The target is a DUF5130 domain-containing protein.

Target sequence: MTVGEVTPLEQPVDGPFTTRQLLRLDEALRIADQVTGLNFSIYLGPLEEPLRESAERLHARTRDPQRSVLVAISPNQRKLEIVTGADARKRISNRDAKLAGLSMAAAFAGGDLAGGLMIGIDQLATHAGRS

Starting binder sequence: SLREVAREIFREVRREHPEYAERIRRARSKEEVKAVLRELARREPSYRFHFPPIIINIGGTKYLLIIANRNGRVGSVLVDEERAIEVFARLVAQ

In silico complex, binder last:
Amino acid sequence: MTVGEVTPLEQPVDGPFTTRQLLRLDEALRIADQVTGLNFSIYLGPLEEPLRESAERLHARTRDPQRSVLVAISPNQRKLEIVTGADARKRISNRDAKLAGLSMAAAFAGGDLAGGLMIGIDQLATHAGRS
Amino acid sequence: SLREVAREIFREVRREHPEYAERIRRARSKEEVKAVLRELARREPSYRFHFPPIIINIGGTKYLLIIANRNGRVGSVLVDEERAIEVFARLVAQ
Repeated sequence: MTVGEVTPLEQPVDGPFTTRQLLRLDEALRIADQVTGLNFSIYLGPLEEPLRESAERLHARTRDPQRSVLVAISPNQRKLEIVTGADARKRISNRDAKLAGLSMAAAFAGGDLAGGLMIGIDQLATHAGRS
Repeated sequence: SLREVAREIFREVRREHPEYAERIRRARSKEEVKAVLRELARREPSYRFHFPPIIINIGGTKYLLIIANRNGRVGSVLVDEERAIEVFARLVAQ
């Protein structure tokens, strides 16, 4: 094999987001964590079926999973899961997470991935309330 | 490009703050690197570094996102989660 076999995995640095969108997402996640005392995170990439189990495996690998809220999305597959740890679920019910998921899915269908994520994170943080 | 701007900002760290760059090169964990960069930003407020908890999966490899900002110039880079320490060392070596 030649030297050119290296996989340049840094190429899609921007992904589906602009610079402004990345800064807005960072701010939204930071504020949500700060206000609620929970740990909000996002996964972007393929989700293997069964979707819920795959999202739960990702969530389990977060820092402090019991207080973590993971939004896992696959834009190409148009799939979304929201996983809450046990302590987070005391603050954000499964019904609240479902409603936030529906809001995000509607925005994603309209082509607004970053806006949908920011709305969804804000809704989840609102349901959790202040810590 | 966002990647080029990020690389420029890390080269500025090496050039202007070689002690911090050396600490990054010697770091043994991602958390040590983040701590060094936060300390630098406190000393030199023109720098801002962001480590949003966003994981991007490309071809089965998980990447962490780093956003680097200096005086309004904003760049970003994906760091292979499993090779993060090596990637950070390379960023400050260039």

All structures and effects here are computational, with each outcome decided by a prediction of the interface rather than by an assay.

The first mutant combined H50S and L78V in the binder and was predicted to bind far worse than the starting design. H50, on the first strand, had lain against target D26 and hydrogen-bonded to it, while L78, on the fourth strand, had rested on target V13. Both replacements were shorter and may have fallen short of their partners, but the mutant could not be placed reliably on the target, and the pair did not separate the two effects.

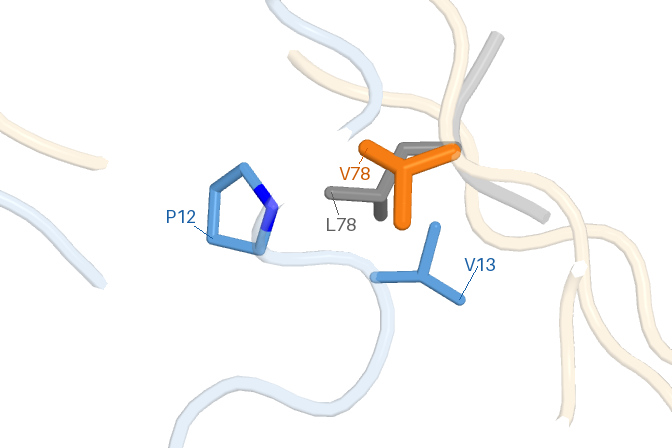
L78V near target P12 and V13, with the mutant laid onto the earlier pose, the old side chain gray, the new one orange and target residues blue. Dashes in these pictures mark polar contacts in a single prediction; the text counts only contacts that most of the models share.

With P53W and I55M, predicted affinity was much lower. Binder P53, in the loop entering the second strand, had sat against target L29 and S41, and I55, within that strand, against target Y43. Their backbones had also hydrogen-bonded to a target strand, P53 at I42 and I55 at both I42 and L44. No dependable binding mode emerged. Either the broad indole or the flexible, unbranched methionine could have disturbed this strand pairing.

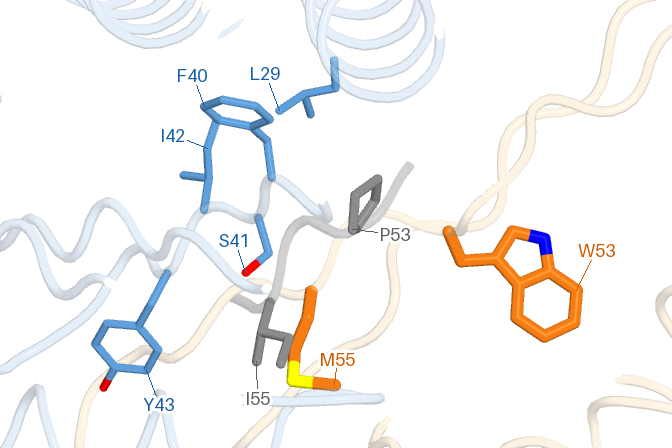
P53W and I55M, superimposed on the earlier pose, with target L29, F40, S41, I42 and Y43.

N57K, further along the second strand, was predicted to be strongly deleterious. The asparagine had hydrogen-bonded to target Y43, packed against Y43 and P46, and paired its backbone with target L44. The lysine mutant had no well-defined position on the target, perhaps because a long, charged side chain was hard to accommodate where the two backbones met.

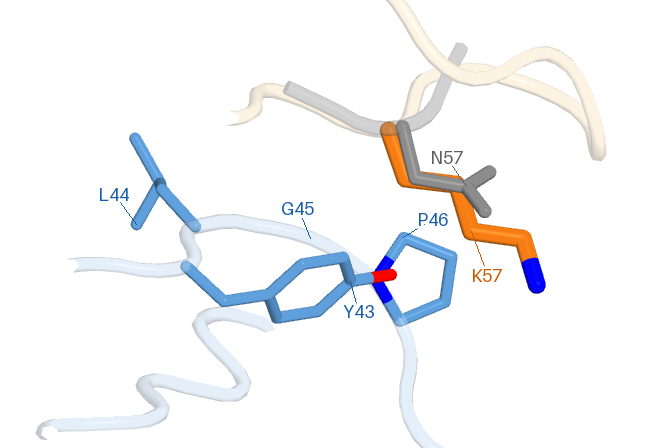
N57K beside target Y43, L44, G45 and P46.

Pairing I54T with E81R decreased predicted affinity sharply. Binder I54, on the second strand, had made hydrophobic contacts with target L29 and I42, whereas the loop residue E81 had only grazed target R61. Threonine would put a hydroxyl into a nonpolar patch, and arginine would bring a positive charge near another. The former seemed the likelier problem, but the changes came together and the modelled complex was too uncertain to decide.

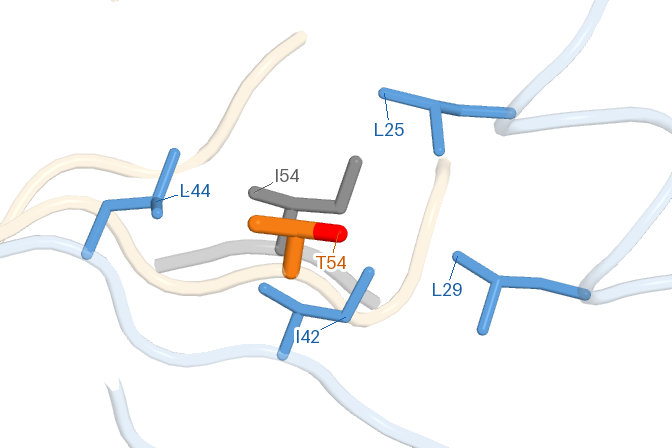
I54T, laid onto the earlier pose, among target L25, L29, I42 and L44.

The mutant carrying I55V and L78I was predicted to bind worse. Both changes were conservative: one trimmed a carbon from the side chain that had met target Y43, and the other moved the branch point of the one that had met target V13. Even so, the binder no longer docked convincingly, suggesting that shape mattered beyond hydrophobicity at one or both sites. The starting sequence remained the working design.

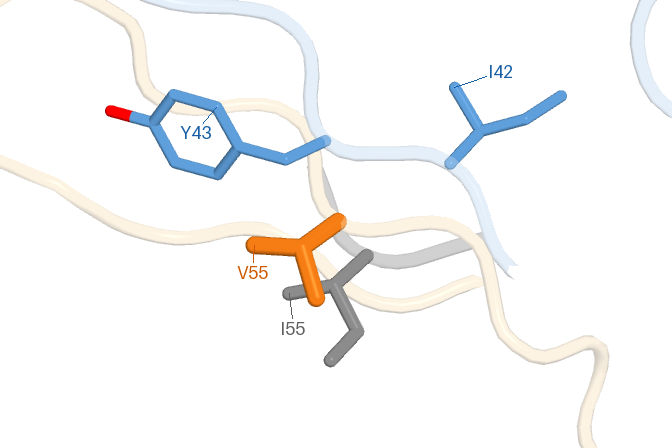
I55V next to target I42 and Y43.

L2P together with N57G gave a much higher predicted affinity. In the first helix, binder L2 had packed against target T19, while proline only brushed D14 and T19. Glycine at binder position 57 gave up the contacts with target Y43 and P46 but kept the backbone hydrogen bond to L44. The binder shifted, bringing its I56 onto target P16, its K62 onto target Y43 and its I67 onto target L23. Removing a side chain may have let the strand settle more comfortably, although neither change could be credited alone. This mutant became the working design.

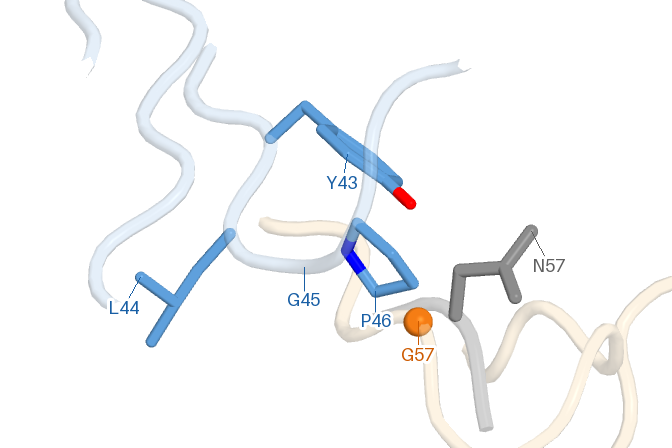
N57G alongside target Y43, L44, G45 and P46.

On that background, V77L in the fourth strand increased predicted affinity. Valine had made no consistent contact, and the longer leucine just reached target E10, Q11 and V13. As the pose adjusted, binder R3 formed a salt bridge with target E10, Y63 hydrogen-bonded to the backbone of target P8, and H50 moved its packing from target D26 to L23. Binder I56 left target P16. Since the leucine's own contacts were light, the benefit probably came from how the binder was seated against this target loop. V77L was carried forward.

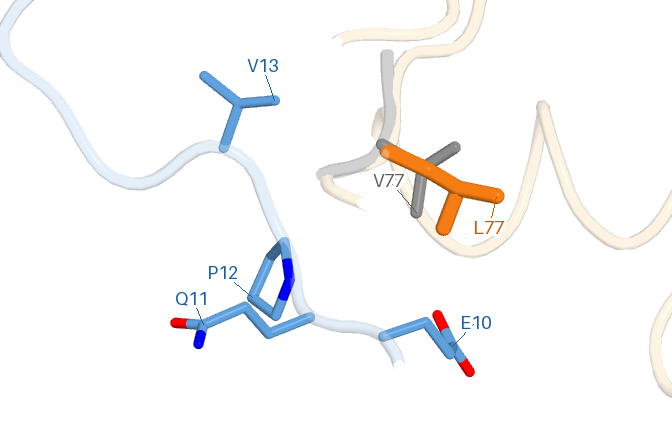
V77L with target E10, Q11, P12 and V13.

A93S was predicted to be neutral. This position lay in the binder's last helix, where neither alanine nor serine engaged the target steadily, so the added hydroxyl presumably had nothing to offer the interface. The working design kept its alanine.

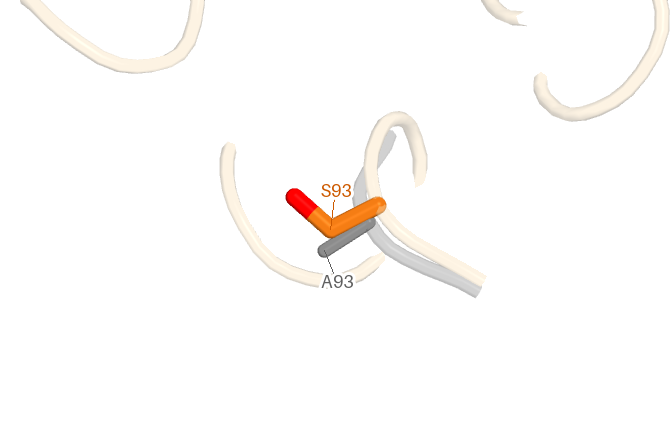
A93S, with no target residue near enough to be drawn.

The next mutant, V74K with E86L, was predicted to bind far worse than the working design. Binder V74, on the fourth strand, had packed against target T19, and E86, in the last helix, against target L9. Neither replacement held a lasting contact. The binder also moved, its R3 and V87 parting from target E10 and its Y63 from target P8. A charged lysine may have been a poor substitute at a small packing site, though E86L could also have contributed.

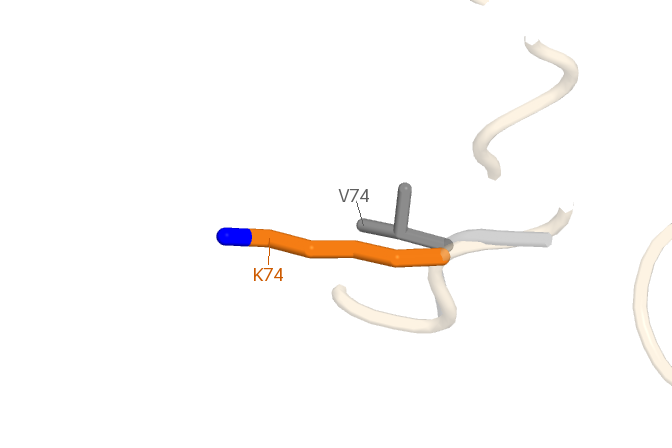
V74K, with the old binder laid onto the new pose and no target residue within drawing range.

K62Q, on the third strand, left predicted affinity essentially unchanged. Lysine had by then been lying against target L58, and glutamine lay against target Y43 instead. One long polar side chain apparently served as well as the other, and the change was not kept.

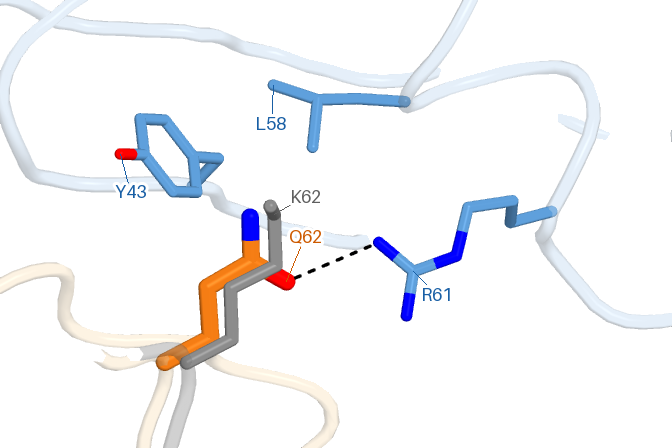
K62Q near target Y43, L58 and R61.

Predicted affinity was lower with L77F. The ring packed against target P12, a firmer contact than leucine's light touches, but the binder was repositioned. Its R3 and R7 lost their salt bridges to target E10, and its H50 exchanged packing on target L23 for D26. New contacts from binder I56 to target P16 and from Y63 to target V13 apparently did not compensate. The aromatic ring may have been too bulky for the seating that leucine allowed, so leucine stayed.

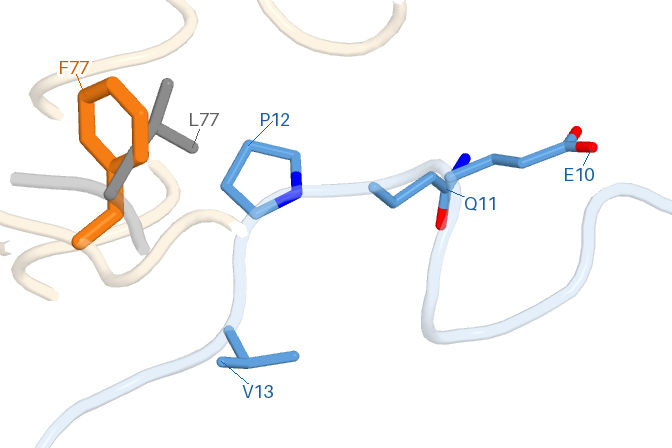
L77F beside target E10, Q11, P12 and V13.

I67T, on the third strand, caused a large decrease in predicted affinity. Threonine still touched L22 and L23 on the target helix, as isoleucine had, but offered those leucines less nonpolar surface and a hydroxyl their side chains could not satisfy. Elsewhere, binder H50 lost target L23, and R3 and V87 lost target E10. With the same neighbours on either side of the change, the result suggested that this site depended on hydrophobic character.

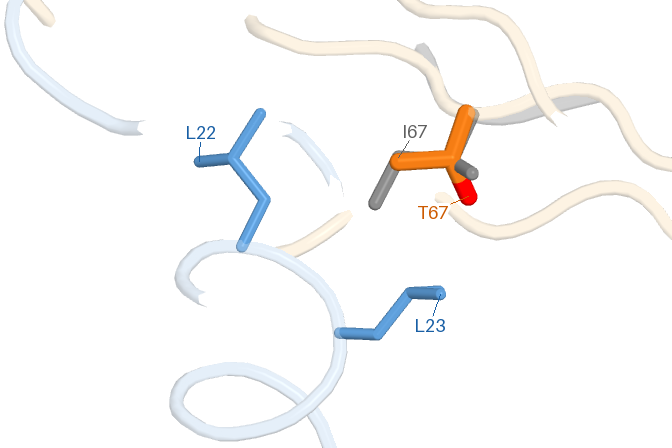
I67T against target L22 and L23.

L78V, this time alone, was predicted to be deleterious. In the working design, leucine had packed against target Q11 and V13 and shared a backbone hydrogen bond with Q11. Valine lost that bond and merely skimmed target E10, Q11, V13 and G15. In the altered pose, binder H50 regained packing on target D26, but R3 let go of target E10 and P12, and Y63 of target P8. Leucine's reach probably helped hold this loop against the binder.

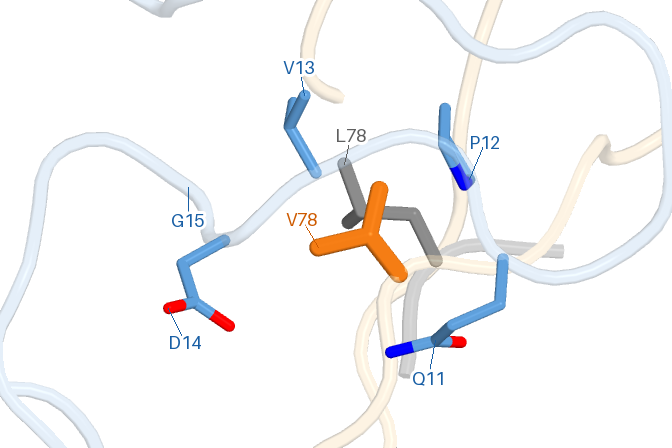
L78V along the target stretch from Q11 to G15.

The L65P mutant was predicted to bind better. Proline, in the third strand, packed against target L22 just as leucine had, so the differences lay elsewhere. The binder shifted until its I56 met target P16 and F17 and its Y63 lay on target V13, at the cost of the R3 and R7 salt bridges to target E10 and the Y63 bond to target P8. Proline usually suits a strand poorly because it lacks an amide hydrogen, but here its compact ring may have allowed closer hydrophobic packing nearby. L65P joined the working design.

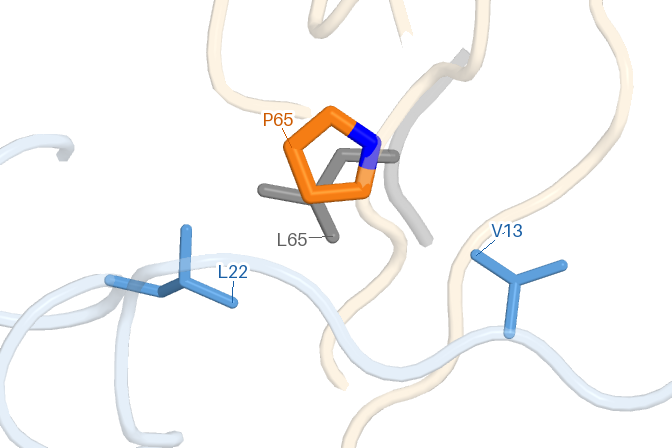
L65P with target V13 and L22.

With I58R, on the second strand, predicted affinity was about the same. Isoleucine had made only glancing contact with target V13, D14 and G15, whereas arginine hydrogen-bonded to the D14 backbone. Meanwhile, target E10 lost both its salt bridge with binder R83 and its unfavorable closeness to binder E86. These effects may have cancelled, and isoleucine was retained.

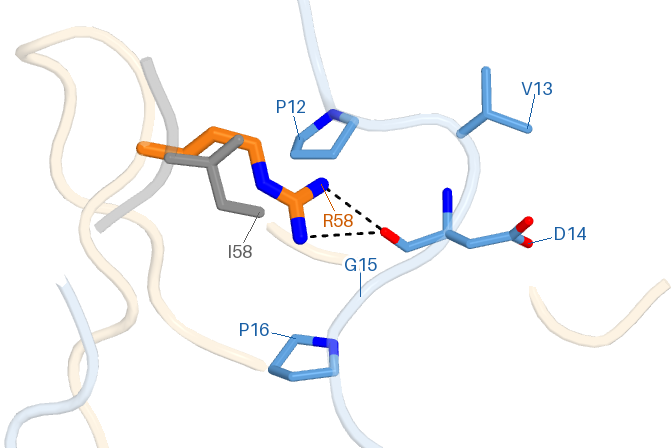
I58R near target P12, V13, D14, G15 and P16.

P53R was predicted to be neutral. Arginine kept proline's backbone hydrogen bond to target I42 and its packing on S41. It gave up target L29 and added a salt bridge to D33 and a hydrogen bond to the F40 backbone. The polar gains were perhaps offset by the lost hydrophobic contact and the cost of ordering a flexible side chain. The working design did not change.

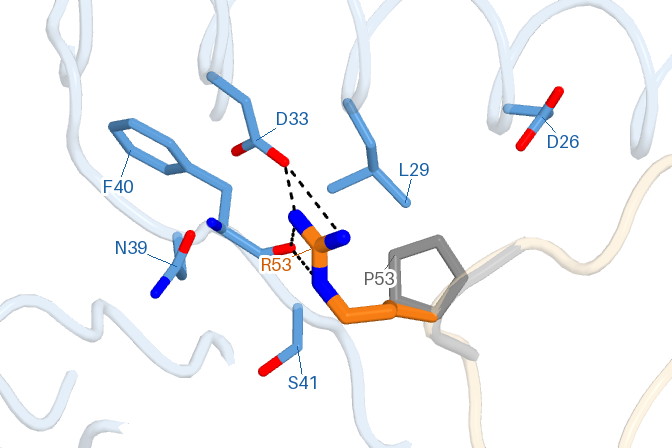
P53R among target D26, L29, D33, N39, F40 and S41.

The best design of the series therefore carried L2P, N57G, L65P and V77L. It was predicted to bind far better than the starting design, through a confidently modelled interface.

Final binder sequence: SPREVAREIFREVRREHPEYAERIRRARSKEEVKAVLRELARREPSYRFHFPPIIIGIGGTKYLPIIANRNGRVGSLLVDEERAIEVFARLVAQ

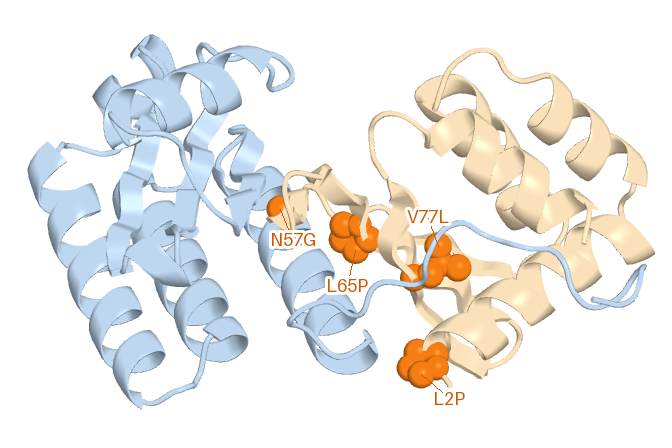
The final complex, with the target pale blue, the binder pale orange and side chains that differ from the start as orange spheres.

Overall, the predictions favored a binder that paired its backbone at positions 53, 55 and 57 with target I42 and L44. Position 53 accepted proline or arginine, while 57 did best as glycine, introduced alongside L2P, and poorly as lysine. Nonpolar side chains surrounded this pairing: binder I54 on target L25, L29 and I42, I55 on target Y43, I56 on target P16 and F17, and P65 and I67 on the target helix around L22. Binder H50 and S76 added hydrogen bonds to target D26 and T19, respectively, with V74 also resting on T19.

Along the target loop around V13, leucine was preferred at binder positions 77 and 78, with valine apparently too short at either and phenylalanine too large at 77. Binder arginines complemented target E10 and D14, although the partners changed with the pose. The clearest things to avoid were threonine at 67 and lysine at 57; replacements at 50, 54, 55 and 74 also accompanied lower predicted affinity, but only in double mutants. Extra polar contacts from 53 or 58 brought no predicted gain, suggesting that this target mainly rewarded a well-seated strand flanked by closely fitting hydrophobic side chains.